The starting design is an 84-residue minibinder that lays three helices against bacterial general stress protein 26.

Target sequence: MAFTDSTVVGIMSIPPTPREIIERAPYGSLATYANGHPRVRPMAFVLLDDGRLWSSTYHCSGKFLELQTNPHVEICFVDDRKLHVRIEGIVSLDGGPEKKRELLERNPKVRRHFPDELDPKFVHIEVRPSRIRWKKMGFCEYESFEFES

Starting binder sequence: QNSSSSFSELFSDEEFDQFKMKENVEDMINEYEDIKSGYKKSTPADKKNFIRRSKEQIEIFGLEKMQKMFPDFDFEEFLAFLNQ

Co-folded model of the target and the binder:
């Protein structure tokens, strides 16, 4: 049987191995692609139990514009053991005050940039994963987990 | 549920602030340098949009803090570019 067993249609739990890699990583590298040009930058993420990833940005950031243009992303987490996970997904930028408040509760450090959920500069970023790929120790083939949309 | 961000547990408040500010300002600087060098083709509308967004970033982060974080970047030239 596959190492993951999710009965939740849509957003499913991440398998234990990639979850541990994400939780041990200091940040994720978010790749965007807009108007024929890729970009990548380190970002802080909150990992939800169902596999969604949350972050934030300023309304004036270049990445906000890029994501409005093309919501398809990939994120790479590299942990302290040099293991990595690659997450393909789709971004939603329309999180309202309730999601913003929850993000602030889950990572209170974000309040230093956006004091509350009503701050007009505050953009909530939600990544809905579509496929996760990772390797165990060494140079082996990728293991893969696909989310149903 | 009780999924948590490992980032918030690995960094102090100050480290998180520096990390978040740094990635935003680095993206702005990289975008500026692409426009200036012509590495990436930019329309007049793209340039105007960049100028507006950059002025907003300066208001948010403060020029003095940005200069301290990126001492080798020519902010004088950059500000002249924004004020054209």
């Amino acid at each position: 049987m596959a190492f993951t067993d999710s009965t939740v249609v849509g957003i499913m739990s991440i398998p234990p191995t990639p979850r541990e890699i994400i939780e041990r990583a200091p940040y994720g590298s978010l790749a965007t692609y807009a108007n024929g040009h890729p970009r990548v930058r380190p970002m802080a993420f909150v990992l939800l139990d169902d596999g969604r990833l949350w972050s934030s940005t300023y309304h004036c950031s270049g990445k906000f514009l890029e994501l409005q243009t093309n919501p398809h992303v990939e994120i790479c987490f590299v942990d302290d053991r040099k293991l990595h996970v690659r997450i393909e997904g789709i971004v939603s930028l329309d999180g309202g005050p309730e999601k913003k408040r929850e993000l602030l509760e889950r990572n209170p450090k974000v309040r230093r940039h956006f004091p509350d959920e009503l701050d007009p500069k505050f953009v909530h970023i939600e990544v809905r994963p579509s496929r996760i790929r990772w390797k165990k120790m060494g140079f082996c083939e990728y293991e893969s987990f696909e989310f149903e949309s | 549920q009780n999924s948590s961000s490992s980032f918030s547990e690995l960094f102090s408040d100050e480290e998180f602030d520096q990390f978040k500010m740094k990635e935003n300002v680095e993206d702005m600087i990289n975008e500026y340098e692409d426009i200036k060098s012509g590495y990436k083709k930019s329309t007049p509308a793209d340039k105007k949009n960049f100028i507006r967004r950059s002025k907003e970033q300066i208001e948010i982060f403060g020029l003095e803090k940005m200069q301290k974080m990126f001492p080798d970047f020519d902010f004088e030239e950059f500000l002249a570019f924004l004020n054209q």

The binder's first helix lies by target P26, Y27 and A44. Its second runs from target K109 and H113, past P42, to K63, R41 and R39, and its third meets target Y58 and C60. All structures here are predicted, and every binding outcome is computed from them rather than measured. Each variant is built on and compared with the current lead, initially this design.

Once F16M+D17Y+N24A is introduced, the predicted interaction weakens sharply. In the lead, binder F16 sits among target A44, K109, V110 and H113, binder D17 pairs with target R112, and binder N24 hydrogen-bonds to target K63. The variant has no reliable pose, so the loss cannot be traced to any one of these.

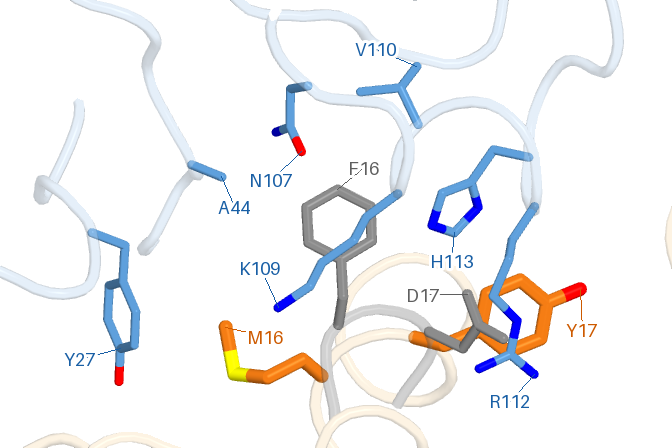
F16M and D17Y near target A44, K109, R112 and H113, with old side chains in gray, new ones in orange and target residues in blue. Each close-up shows one of several predicted models, with close polar atoms joined by dashes; a bond that most other predictions lack is treated as absent in the text.

For S3D+S12K+F16L, the model predicts severely impaired binding. Both serines are loop residues with little or no target contact. Leucine lacks the broad ring of binder F16, and the new lysine may repel target K109, but with no dependable pose these remain guesses.

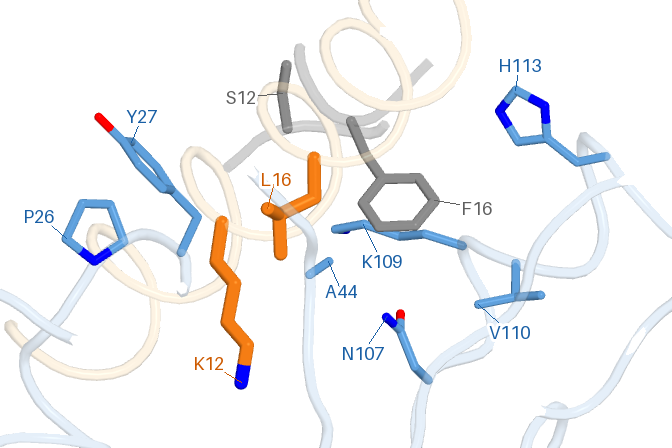
F16L and S12K near target A44, K109 and V110, with the variant laid onto the lead's pose.

The binder with N24Y+D27Y+K40T is predicted to fall far short of the lead. Binder D27 forms salt bridges with target R41 and K63, which a neutral tyrosine cannot replace. The mutations also alter binder N24, another partner of K63, and binder K40, beside target H37. No convincing pose emerges.

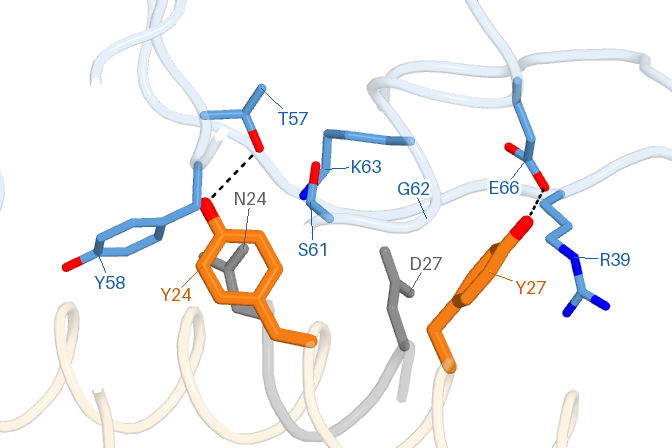
N24Y and D27Y near target R39, G62, K63 and E66.

With D13W+F19L, modelled binding weakens greatly. Binder F19 spans target Y27, P42, M43 and A44, whereas leucine reaches only P42. Tryptophan at binder position 13 lies against target A44 and K109 but gives up the salt bridge to K109. The binder shifts, and either mutation could be responsible.

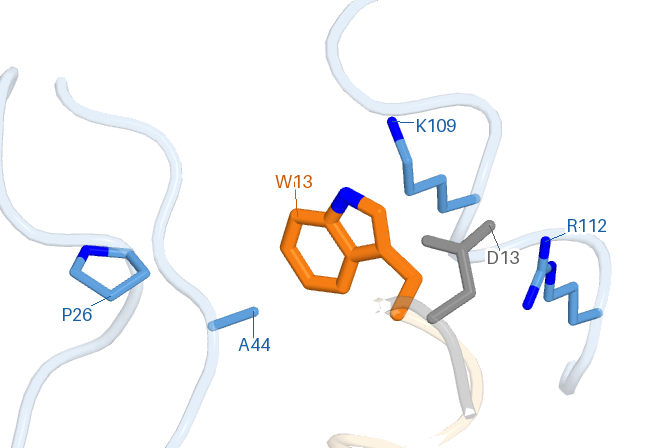
D13W near target A44, K109 and R112, with the old binder laid onto the new pose.

Think of D17W+I60Q as a large downgrade to predicted binding. The tryptophan still touches target R112 and H113 but cannot form the aspartate's salt bridge with R112. In the third helix, glutamine keeps the isoleucine's contacts with target Y58 and K121, though it is more polar. Lost charge pairing and poorer hydrophobic packing are both plausible causes.

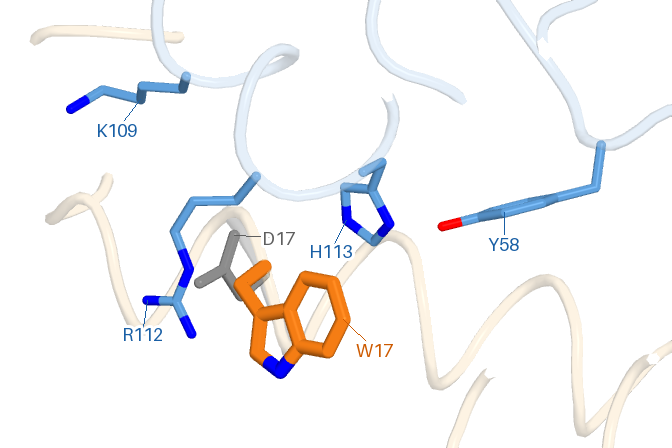
D17W near target R112 and H113.

D27E+Q57M improves predicted affinity for the target. Glutamate, one carbon longer than aspartate, keeps the salt bridges to target R41 and K63 and adds packing and backbone hydrogen bonds at G62 and K63, despite approaching the like-charged target E66. Methionine settles against target C60, which the glutamine only grazed. Either may contribute, and both are carried forward in the new lead.

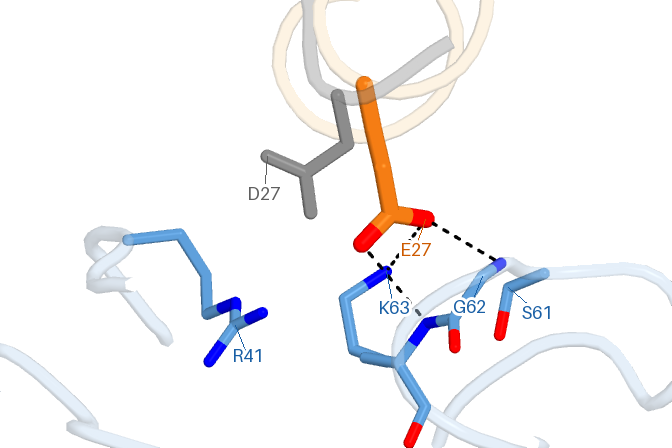
D27E near target R41, G62 and K63.

Once F19I+E27F is introduced, the modelled interaction becomes far weaker. Isoleucine at binder position 19 holds only target P42, as leucine did. Phenylalanine at position 27 rests on target R39, G62 and E66 but forfeits the glutamate's salt bridges and hydrogen bonds. The binder moves, and its first helix loses contacts.

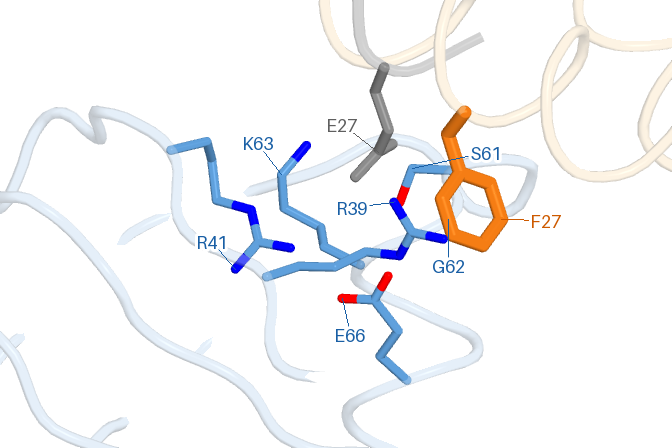
E27F near target R39, R41, G62, K63 and E66.

The model's verdict on L10Y+F19Y is impaired binding. Binder Y10 extends the leucine's contact with target P26 to R24 and A25. Binder Y19 hydrogen-bonds to the backbone of target P42 but leaves Y27, M43 and A44. The new hydrogen bond apparently does not repay the lost packing, although position 10 could share the blame.

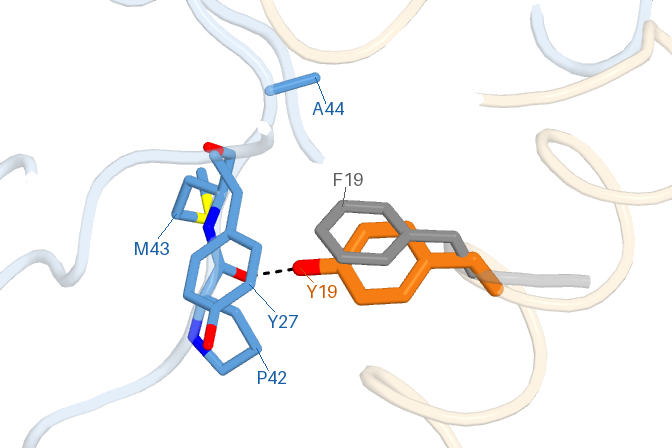
F19Y near target Y27, P42, M43 and A44.

The binder with F7A+F16Y+E27K is expected to underperform the lead by a wide margin. The mutations take binder F7's ring away from target A44, F45, V46 and F77, add a hydroxyl to binder F16, and put a positive charge where binder E27 faced target R41 and K63. Repulsion there is a natural suspect, but no trustworthy pose is available to check it.

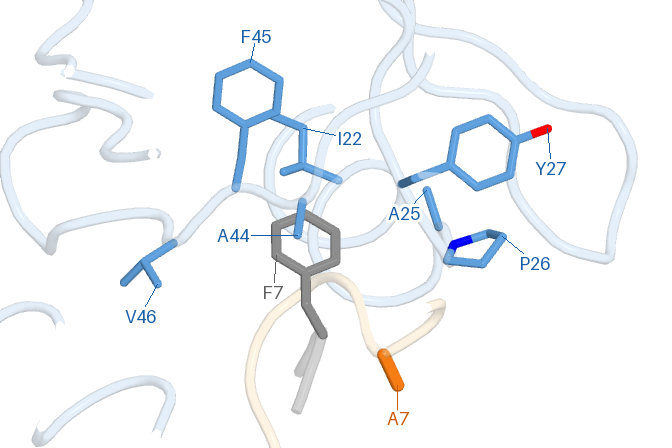
F7A near target A44, F45 and V46.

With E31K+E56A+F61W, predicted binding drops steeply. Binder position 31 loses only a glancing contact with target G62, while binder A56 still touches target C60 and binder W61 still touches target Y58. The pose shifts and binder F11 loses its backbone hydrogen bond to target K109, but the local contacts do not explain why.

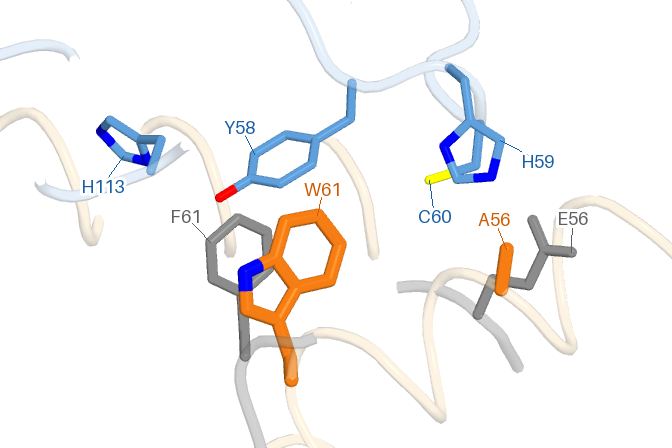
E56A and F61W near target Y58, H59 and C60.

S12A+E27Y+K40Q amounts to a major downgrade in computed binding. The tyrosine lies against target R39 and G62 and hydrogen-bonds to E66, but the salt bridges to R41 and K63 are gone. Binder Q40 leaves target H37, binder A12 makes no lasting contact, and the pose shifts. The repeated losses with rings at position 27 suggest that its negative charge matters.

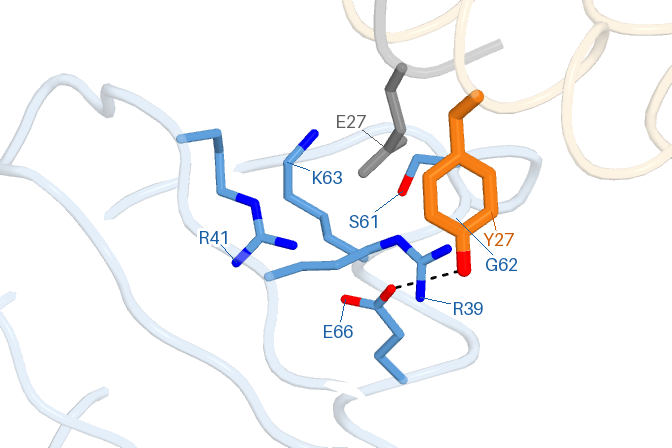
E27Y near target R39, R41, K63 and E66.

F16E+F19Q greatly weakens predicted affinity. Both aromatic rings that flank target A44 give way to polar side chains, and the model cannot place the binder with confidence. Glutamate and glutamine are costly to strip of water, so they probably suit this largely nonpolar patch poorly.

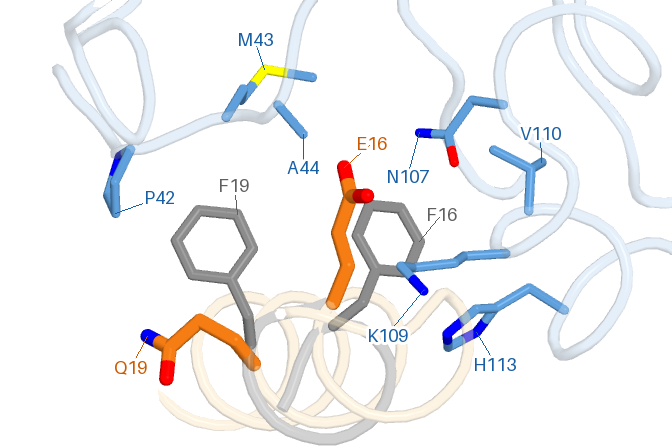
F16E and F19Q near target P42, A44 and V110, with the variant laid onto the lead's pose.

Once F16M+D34N is introduced, the predicted interaction is again much weaker. Methionine only brushes target K109 and H113 and no longer packs against A44 or V110, suggesting that hydrophobicity without the ring's shape is not enough. Asparagine also gives up binder D34's salt bridge to target R39, so the two effects cannot be separated.

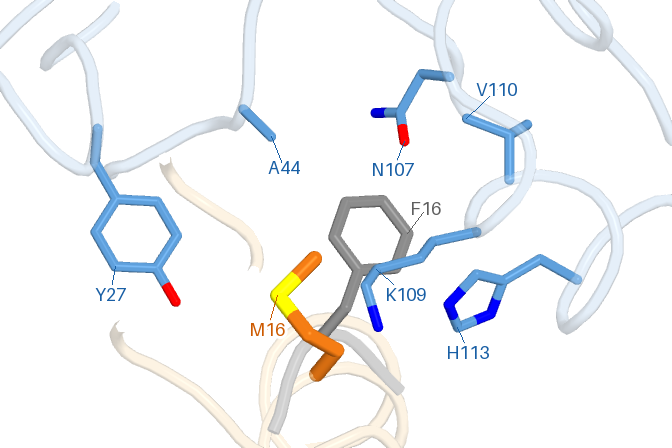
F16M near target A44, K109, V110 and H113.

For D13S+K20R+E56Q, the model reports essentially unaltered binding. Binder S13 loses the salt bridge to target K109 but still touches R112. Binder R20 keeps a hydrogen bond to target S56, trading the lysine's bond to that residue's backbone for packing on target Y58, and binder Q56 stays on target C60. The salt bridge seems dispensable, or its loss is offset. The lead is unchanged.

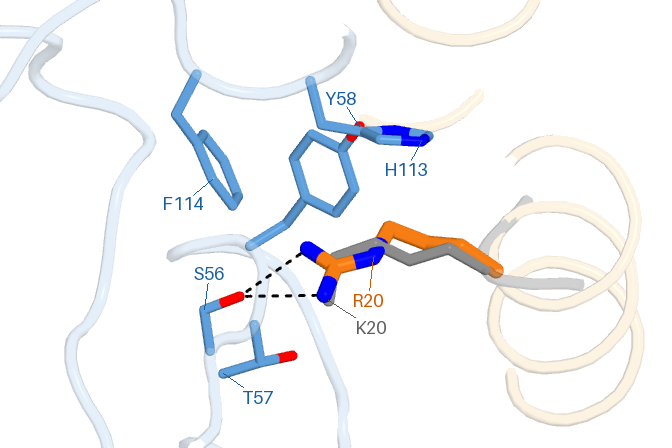
K20R near target S56, Y58 and H113.

The binder with S5N+F7A+K40L is predicted to outbind the lead. Binder L40 keeps the contact with target H37 while removing a positive charge near target R39, a plausible benefit. Yet threonine and glutamine also removed that charge in variants that fared badly, so relief of repulsion is no guarantee. Binder A7 retains only target A44, binder N5 leaves target V46 and skims target E23, and binder L10 gains target A25. The ring at position 7 is evidently not essential here. All three mutations join the lead, with no way to divide the credit.

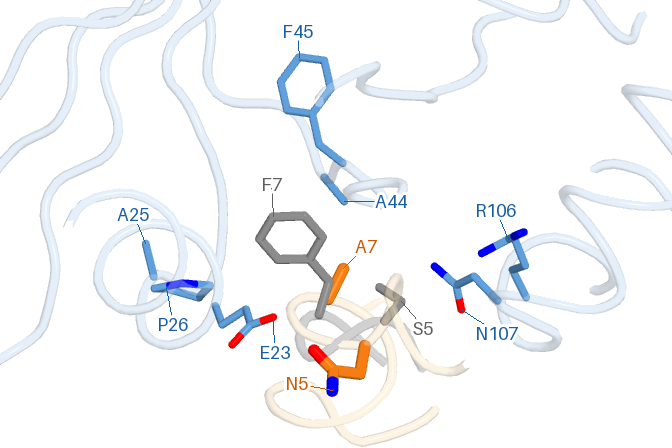
F7A and S5N near target E23, A25, A44 and F45.

With K20R+E56Q, predicted binding holds about steady. Arginine again hydrogen-bonds to target S56 and reaches Y58, though it loses target F114 and the bond to the S56 backbone. Glutamine stays on target C60 without the glutamate's hydrogen bond to target H59. Both positions appear to tolerate these conservative swaps, which are not carried forward.

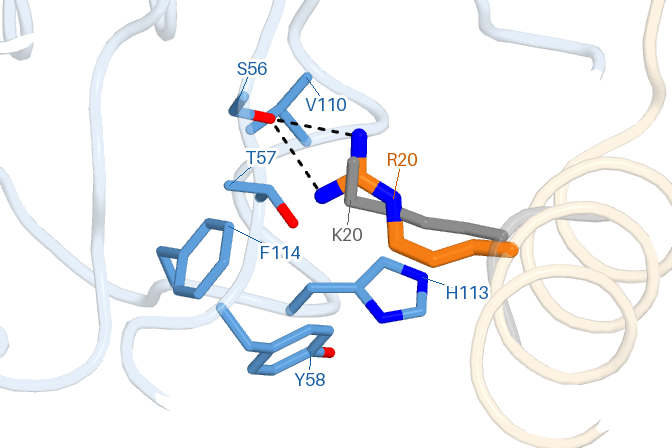
K20R near target S56, Y58, H113 and F114.

The best design overall carries S5N+F7A+D27E+K40L+Q57M. Its interface is modelled with confidence, and its predicted binding is far better than that of the starting design.

Final binder sequence: QNSSNSASELFSDEEFDQFKMKENVEEMINEYEDIKSGYLKSTPADKKNFIRRSKEMIEIFGLEKMQKMFPDFDFEEFLAFLNQ

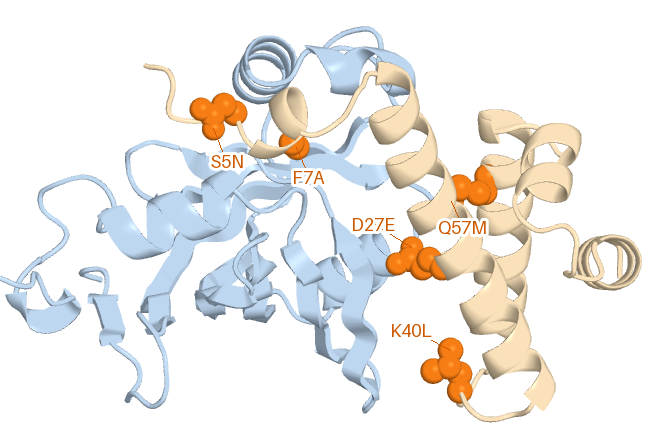
The final complex, with the target in pale blue, the binder in pale orange and side chains that differ from the start as orange spheres.

Against this target, the predictions favor an interface centered on the binder's second helix, with phenylalanine at positions 16 and 19 covering the surface from target P42 and A44 to V110 and H113. Every variant that replaces either ring fares worse, though always with a second change or more. The predictions also favor acidic residues facing the target's basic ones: glutamate at binder position 27 for R41 and K63, and probably aspartate at 17 for R112 and at 34 for R39.

Around that core, the favored design has binder M57 on target C60, binder L40 on target H37, and binder I60 and F61 on target Y58. There is room for alanine at binder position 7, serine at 13, arginine at 20 and glutamine at 56, at least in the combinations tried. The predictions argue against aliphatic or polar replacements for the two central phenylalanines, even tyrosine, against a positive charge at position 27, and against trading the acids at 17 and 27 for bulky aromatic rings.